The site on this target, a transposase IS110-like N-terminal domain-containing protein from Bacillota, poses a mixed chemical problem. Its mostly helical surface sets arginines and acidic side chains beside exposed leucines and valines, so a binder has to cover nonpolar ground without stranding charges away from water.

Target sequence: MEILIERCCGLDVHKKSITACIITPKGKEIRSFETLTRRLVDLVDWIKSERCSHVAMESTGDYWKPIYNLLELEDVKPIVVNAQHIKAVPGEKRM

The starting binder is an antibody Fv: VH: EVQLVQSGAEVKKPGASVKVSCKASGYTFTFPYTYWVRQAPGQGLEWIGEIDTQFKKTNFNEKFKSRATLTVDTSTSTAYLELSSLRSEDTAVYYCARILLTYYWGQGTLVTVSS VL: DIQMTQSPSSLSASVGDRVTITCKASQNIDGSLAWFQQKPGKAPKGLIRSAKTLLSGVPSRFSGSGSGTDFTLTISSLQPEDFATYYCQQYETDEHTFGQGTKVEIK

A model of the two together, with the target as the first chain:
Amino acid sequence: MEILIERCCGLDVHKKSITACIITPKGKEIRSFETLTRRLVDLVDWIKSERCSHVAMESTGDYWKPIYNLLELEDVKPIVVNAQHIKAVPGEKRM
Amino acid sequence: EVQLVQSGAEVKKPGASVKVSCKASGYTFTFPYTYWVRQAPGQGLEWIGEIDTQFKKTNFNEKFKSRATLTVDTSTSTAYLELSSLRSEDTAVYYCARILLTYYWGQGTLVTVSS
Amino acid sequence: DIQMTQSPSSLSASVGDRVTITCKASQNIDGSLAWFQQKPGKAPKGLIRSAKTLLSGVPSRFSGSGSGTDFTLTISSLQPEDFATYYCQQYETDEHTFGQGTKVEIK
């Protein structure tokens, strides 16, 4: 049985930090970023360097807007979801 | 294209203050991050400070912290550096940079402090 | 604060040469390092952020490497427009610091 593994990113956005999880065929990596513009530029660079095809983010309030705007400027189209709807990429399911 | 225009050269006496402006043109969104550096004649670059308007945070080189104020007027897309209690060693070209994903720099403002 | 030391302070090179400039931090800055180019009478220009990430519009002959305390800017084939002064800058801490600069001159 073959499992299609995609390159995807999930963002858990809070007032002072963003926790990012990137899942690729090589595995799963988690990093945290302060909510400062210079640190969010590093997050966008990481997402692009991993060539993520899907980015989903969960946020309370409007804390998602700064990272969303940076991603759009780099032609990465994220999806904003509530906590119940942020999904891990199917490829990280147990085989 | 984004253009950053800084205010003109200034001549000041010791003890005075100077306020340098940095205006963006042709731009529909606020630069979230403004960086200030200076360069004394024949010297290297010296970081003064930064302001992150998205997250309302200002950081300074400790050398300038007591004398420098950074502000941004988003309605006019203009950033300001104010430096007080000027001394002759503050004579320099002052540069702004506005940062989104790359650096956009102003042309520099010469501030001369002499008695 | 963190001291940034560049080597060499100046060098002479010819068009087409491979040029390497180093920058050393007094303590670990992970990858929080930028490189800038400055020509006389002009504002600095950003080249690289995050030690290795080439900024938009910067020619691919420029590259950055390193992490921790030791960093390198490389110009693979020097062009006439690359004669300038180059600065590294750390932004790991709240107080950012520039290196003293490296002047690249025509041989």

Numbering runs sequentially along each chain and follows no antibody scheme. All structures and binding effects here are computed, not measured, and may be mistaken. Each variant is built on the current lead, initially the starting design.

The first variant is light-chain Y91E/E92D/D94Q, in CDR-L3. Y91 grazes target R38, R39 and D42, the E92 backbone hydrogen-bonds to target R39, and D94 forms a salt bridge with target R38. With these swaps in place, the binder is predicted to roughly match the current lead, which stays. Light-chain E91 now pairs with target R38 and bonds through its backbone to R39, while D92 and Q94 contribute little. The interactions seem merely to have changed hands.

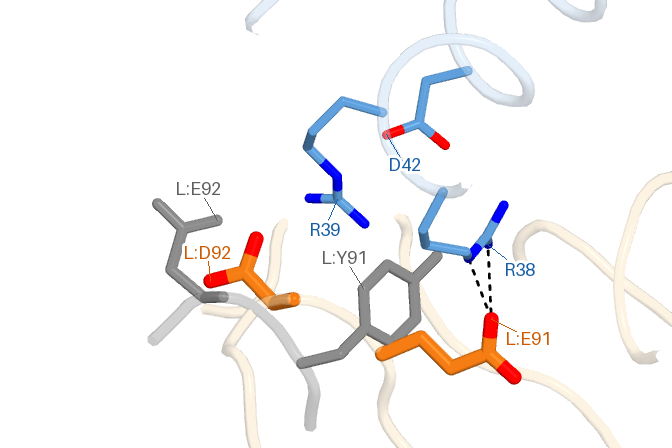
Light-chain Y91E/E92D beside target R38, R39 and D42, with old side chains gray, new ones orange and target residues blue. Throughout, dashed lines are the polar contacts of just the one model drawn; the text counts only contacts that most of the models share.

Heavy-chain E50L/L101V comes with light-chain D94I. E50 and D94 pair with target R38, and L101 rests on target V41, L70 and E74. Against the current lead, this variant loses heavily on predicted affinity. No reliable binding mode emerges. Removing the arginine's acidic partners is a plausible cause, though the swaps cannot be separated.

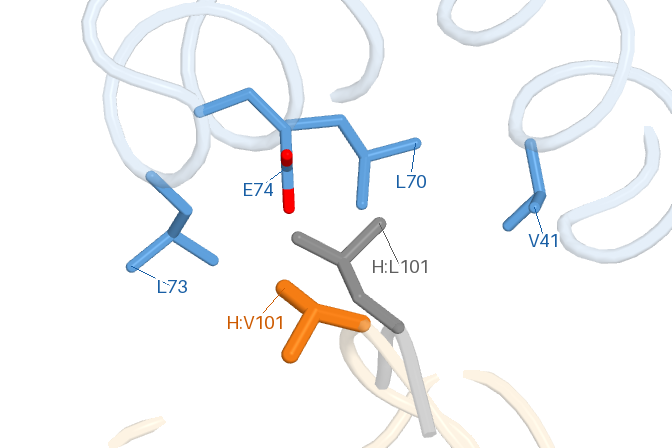
Heavy-chain L101V, laid onto the earlier pose, with target V41, L70, L73 and E74.

Heavy-chain F55Y adds a hydroxyl to a CDR-H2 ring lying against target T35, L36, L40 and P66. Checked in silico, it looks like a large upgrade, and it becomes the current lead. The tyrosine keeps those contacts and reaches target T37. Heavy-chain D52 also settles against T37 and light-chain Y91 bonds to target D42, while heavy-chain L101 leaves target L70. A ring with a polar tip probably suits this mix of threonines and nonpolar residues.

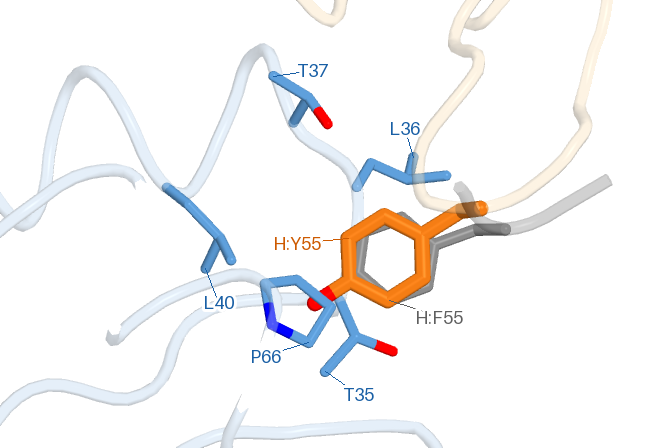
Heavy-chain F55Y among target T35, L36, T37, L40 and P66.

Heavy-chain Q54V replaces the neighboring glutamine, which hydrogen-bonds to target T37 and leans on P66. With Q54V in place, the binder is expected to fall far short of the current lead. Valine still meets target P66 but cannot make the bond, and heavy-chain D52 and Y55 no longer press on target T37. The amide may help seat the whole loop.

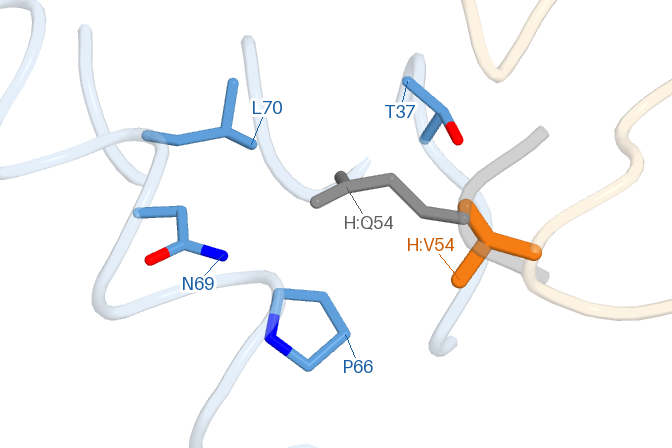
Heavy-chain Q54V with target T37, P66, N69 and L70.

Heavy-chain E50D/D52Q/Y55H alters the salt bridge to target R38, the aspartate bonded to the backbone and side chain of target T37, and the ring beside it. Against the current lead, the variant loses by a wide margin on computed affinity. It cannot be placed on the target with confidence, so no single swap can be blamed.

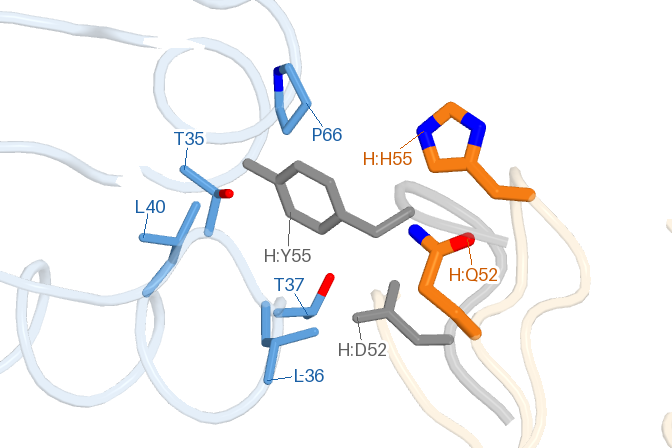
Heavy-chain D52Q/Y55H, laid onto the earlier pose, with target T35, L36, T37, L40 and P66.

Heavy-chain Y55N is joined by light-chain S50Y/Y91W. Y55 covers the patch around target L36, S50 and Y91 hydrogen-bond to target D42, and the Y91 backbone bonds to target R38 and R39. Checked in silico, the set looks like a severe downgrade. Its pose is uncertain; losing a ring on one chain and adding bulk on the other could both contribute.

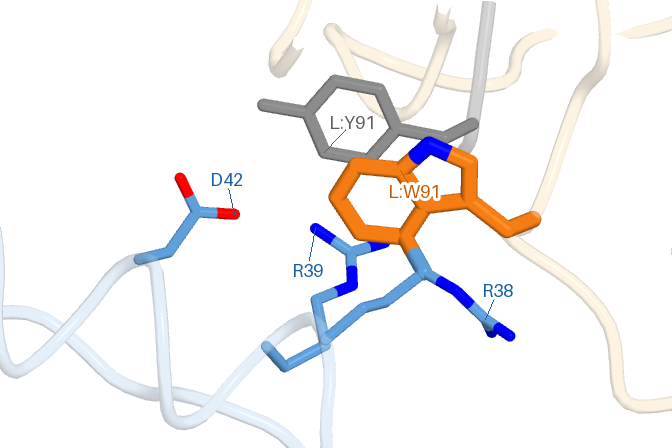
Light-chain Y91W near target R38, R39 and D42.

Heavy-chain L101Y enlarges a CDR-H3 residue that now rests only on target E74. With this swap, the binder is predicted to greatly underperform the current lead. Tyrosine adds target V41 and V44, but the pose shifts, weakening the packing at target T37 and taking heavy-chain L100 off target L73. Accommodating the hydroxyl-bearing ring here seems to cost more elsewhere than it gains locally.

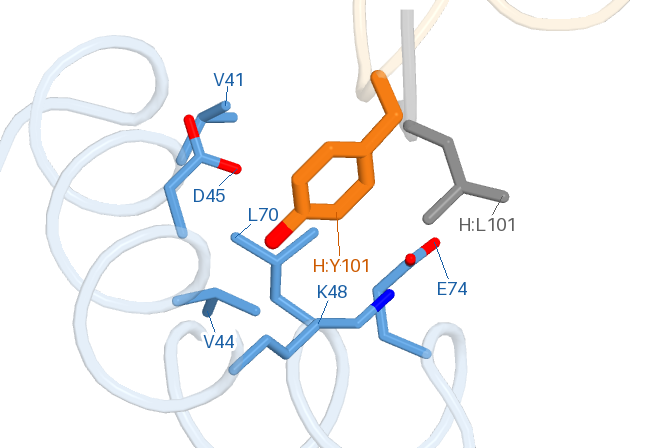
Heavy-chain L101Y with target V41, V44, D45, K48, L70 and E74.

Heavy-chain E50W puts an indole in place of the CDR-H2 acid paired with target R38. Against the current lead, the variant loses on modelled affinity. Tryptophan only brushes target L36 and R38, and heavy-chain Y33 also loses hold of that arginine. Bulk is apparently no substitute for the opposite charge.

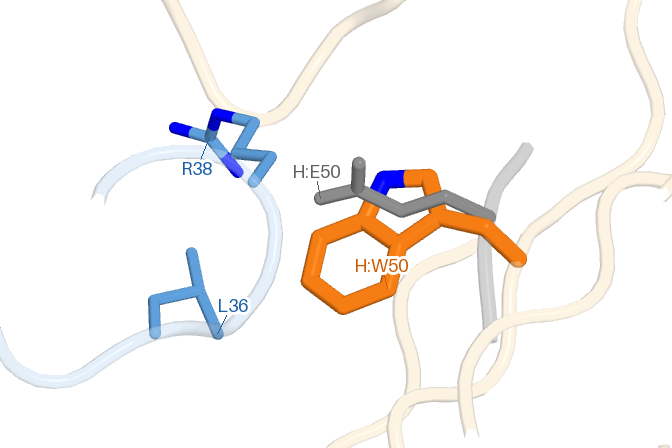
Heavy-chain E50W beside target L36 and R38.

Heavy-chain D52F accompanies light-chain Y91V/T93W. D52 bonds to target T37, Y91 to target R38, R39 and D42, and the T93 backbone to target R38. Checked in silico, this looks like a major downgrade. No dependable complex is modelled. Phenylalanine and valine cannot supply the old side-chain hydrogen bonds, which may be part of the reason.

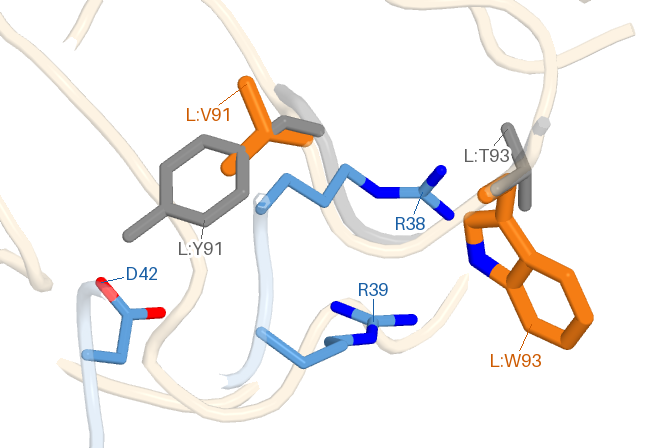
Light-chain Y91V/T93W, laid onto the earlier pose, with target R38, R39 and D42.

In heavy-chain D52S/Q54Y with light-chain T93E, the heavy-chain positions are both hydrogen-bond partners of target T37, while T93 uses its backbone to hold target R38. With these in place, the binder is predicted to underperform the current lead. The pose moves: heavy-chain Y54 lies on target D62 and P66, the new serine and glutamate find no stable partner, and heavy-chain E50 parts from target R38. Releasing T37 may let the binder slide.

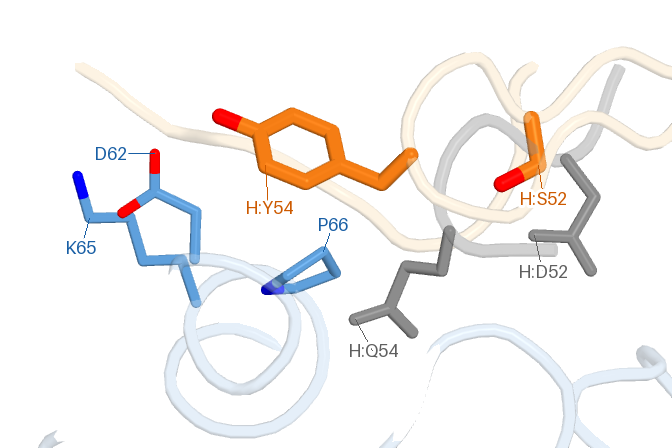
Heavy-chain D52S/Q54Y with target D62, K65 and P66, the old binder laid onto the new pose.

Heavy-chain Y55W is combined with light-chain S50Q/E92Q. Y55 spans target T35 to T37, L40 and P66, S50 bonds to target D42, and E92 now forms a salt bridge with target R39. Against the current lead, the variant loses on predicted affinity. Tryptophan covers the same patch except T37, which also loses its bond to heavy-chain Q54. The new glutamines keep contact but give up the D42 bond and the R39 salt bridge, while light-chain H96 engages target R38. The polar losses probably outweigh that gain.

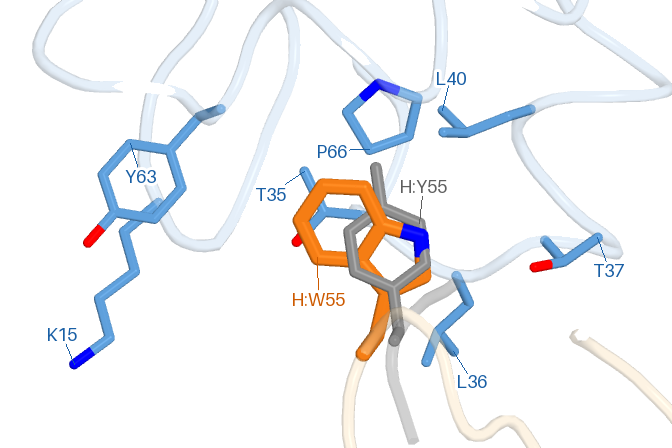
Heavy-chain Y55W with target K15, T35, L36, T37, L40, Y63 and P66.

Heavy-chain Y55W is then made alone, replacing the same ring on target T35 to T37, L40 and P66. Checked in silico, it looks like a steep downgrade. The binder shifts, the tryptophan lands on target K15, and heavy-chain E50 and D52 lose their links to target R38 and the T37 backbone. The larger ring seems an awkward fit, though the contacts do not explain why it stays put alongside the light-chain swaps.

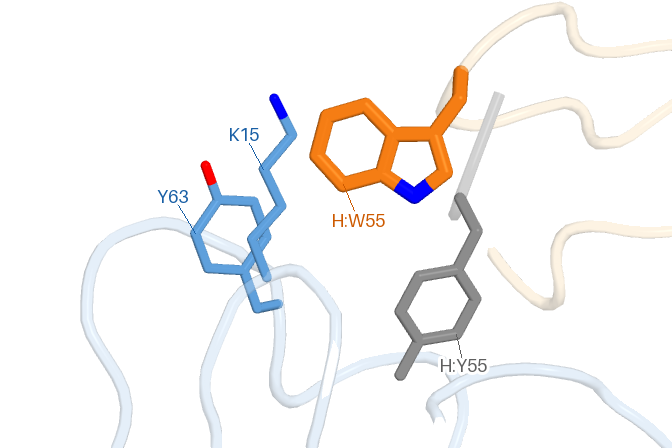
Heavy-chain Y55W with target K15 and Y63, the old binder laid onto the new pose.

Heavy-chain F29W comes with light-chain R49E/H96Y. F29 touches target L73, the framework residue R49 pairs with target D42, and H96 skims target R38. With these swaps, the binder is expected to trail the current lead badly. The pose is unresolved, but reversing a charge near target D42 and D45 could cause repulsion.

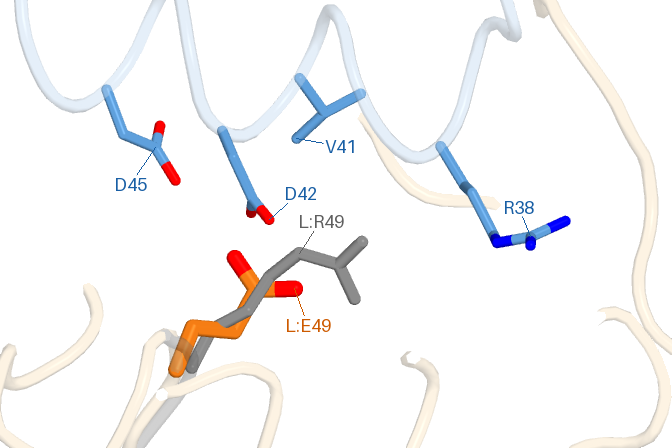
Light-chain R49E, laid onto the earlier pose, with target R38, V41, D42 and D45.

Heavy-chain D52H/Y55N and light-chain R49Y replace residues gripping target T37 and the arginine paired with target D42. Against the current lead, the variant loses greatly on computed affinity. No trustworthy pose results, perhaps because separate parts of the interface are disturbed at once.

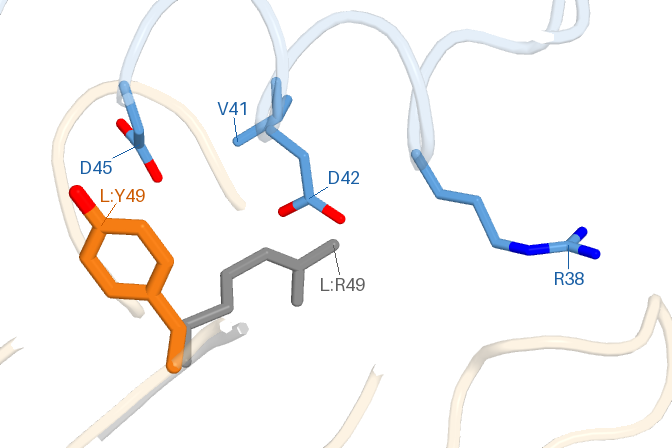
Light-chain R49Y, laid onto the earlier pose, with target R38, V41, D42 and D45.

Heavy-chain D52Y changes only the aspartate bonded to target T37. Checked in silico, it looks like a large downgrade. Tyrosine rests on target T35 in a displaced pose, and heavy-chain E50 and Q54 lose their bonds to target R38 and T37. Fresh CDR-H1 packing does not compensate, suggesting that the small hydrogen-bond acceptor keeps the interface aligned.

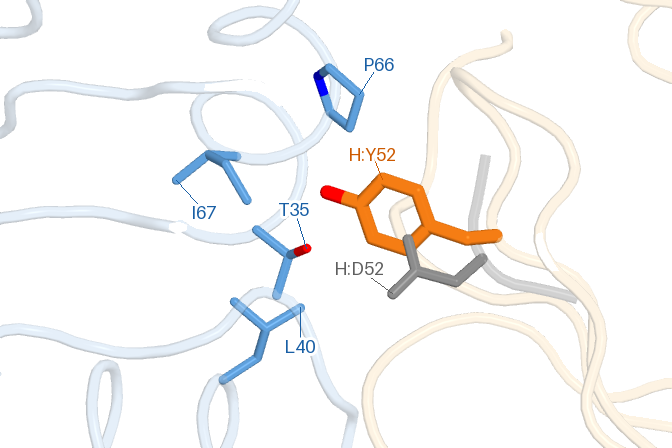
Heavy-chain D52Y with target T35, L40, P66 and I67, the old binder laid onto the new pose.

Heavy-chain I99S replaces a CDR-H3 isoleucine that sits against target V41. With I99S in place, the binder is predicted to bind far more weakly than the current lead. Serine makes only glancing contact with target L73, and light-chain Y91 lets go of target D42. A small polar group probably cannot provide the same nonpolar support.

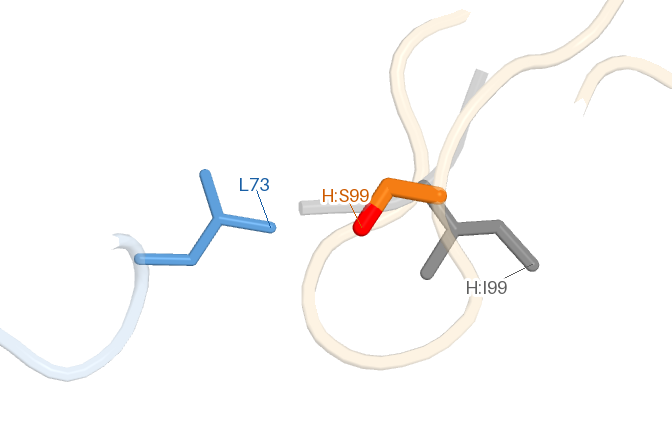
Heavy-chain I99S with target L73, the old binder laid onto the new pose.

Heavy-chain L101F is paired with light-chain T53V/E92F. L101 touches target E74, T53 has no lasting target contact, and E92 holds target R39 by charge and through its backbone. Against the current lead, the variant wins on predicted affinity, and all its swaps carry forward. Heavy-chain F101 covers target V41, V44, L70 and E74, while light-chain F92 lies along target R39, its backbone bonding to R38 and R39. Light-chain V53 stays clear of the target. Heavy-chain Q54 gains bonds to target N69 and the P66 backbone, though light-chain S32 and S50 lose theirs to target R39 and D42. Broader nonpolar packing is a likely reason, but no swap can take sole credit.

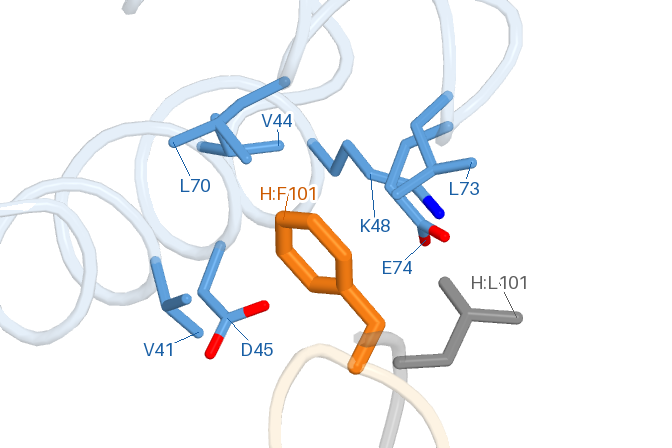
Heavy-chain L101F with target V41, V44, D45, K48, L70, L73 and E74.

Heavy-chain Q54V/F101Y comes with light-chain T93D. Q54 bonds to target T37, P66 and N69, F101 covers the patch around target V44, and T93 now just grazes target R38. Checked in silico, the set looks like a sharp downgrade. Valine retains only packing on target P66, tyrosine keeps target V41 and L70 but drops V44 and E74, and aspartate hardly engages. This echoes the earlier valine at 54 and tyrosine at 101, so both may contribute.

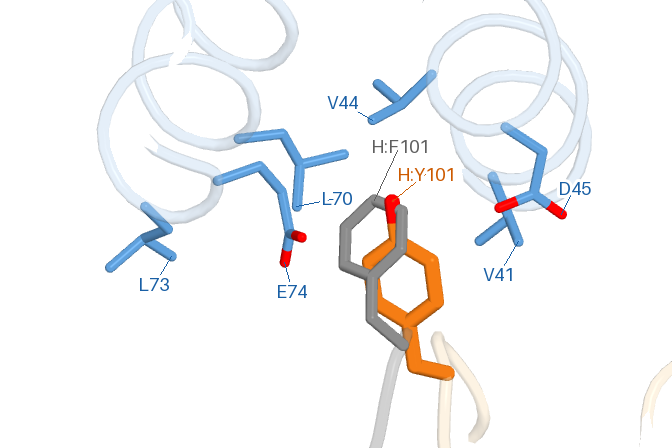
Heavy-chain F101Y with target V41, V44, D45, L70, L73 and E74.

The best design overall carries heavy-chain F55Y/L101F and light-chain T53V/E92F. It is predicted to bind far better than the start, and its interface is modelled with confidence.

Final sequence: VH: EVQLVQSGAEVKKPGASVKVSCKASGYTFTFPYTYWVRQAPGQGLEWIGEIDTQYKKTNFNEKFKSRATLTVDTSTSTAYLELSSLRSEDTAVYYCARILFTYYWGQGTLVTVSS VL: DIQMTQSPSSLSASVGDRVTITCKASQNIDGSLAWFQQKPGKAPKGLIRSAKVLLSGVPSRFSGSGSGTDFTLTISSLQPEDFATYYCQQYFTDEHTFGQGTKVEIK

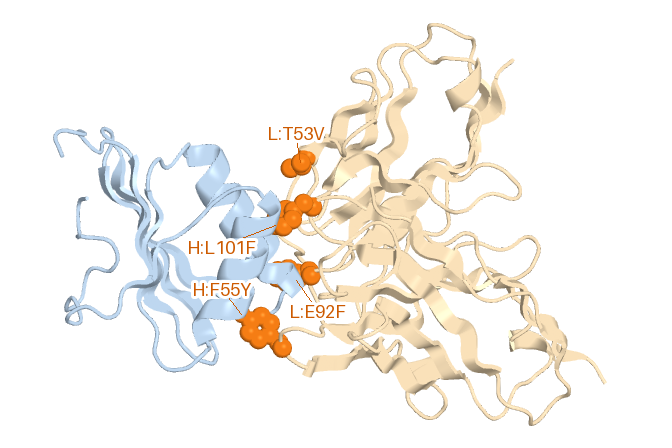
The whole final complex, with the target pale blue, the binder pale orange and side chains that differ from the start as orange spheres.

The predictions favor a binder that holds target T37 and R38 with well-placed polar groups and surrounds them with fitted rings. On the heavy chain, that means an acid at 50 for R38, aspartate at 52 and glutamine at 54 for T37, and tyrosine at 55 in preference to phenylalanine or tryptophan. Heavy-chain 99 to 101 are best kept nonpolar, facing target V41, V44 and L70, with phenylalanine at 101 in the favored combination.

On the light chain, the favored design keeps R49 near target D42 and D45, an acid within reach of target R38, and CDR-L3 backbone bonds to R38 and R39. Phenylalanine fits at light-chain 92, although every light-chain preference rests on combined swaps. The predictions argue against bulky rings at heavy-chain 50 or 52, valine at 54, serine at 99 and tyrosine at 101, and against extra packing that pulls the binder off target T37 and R38.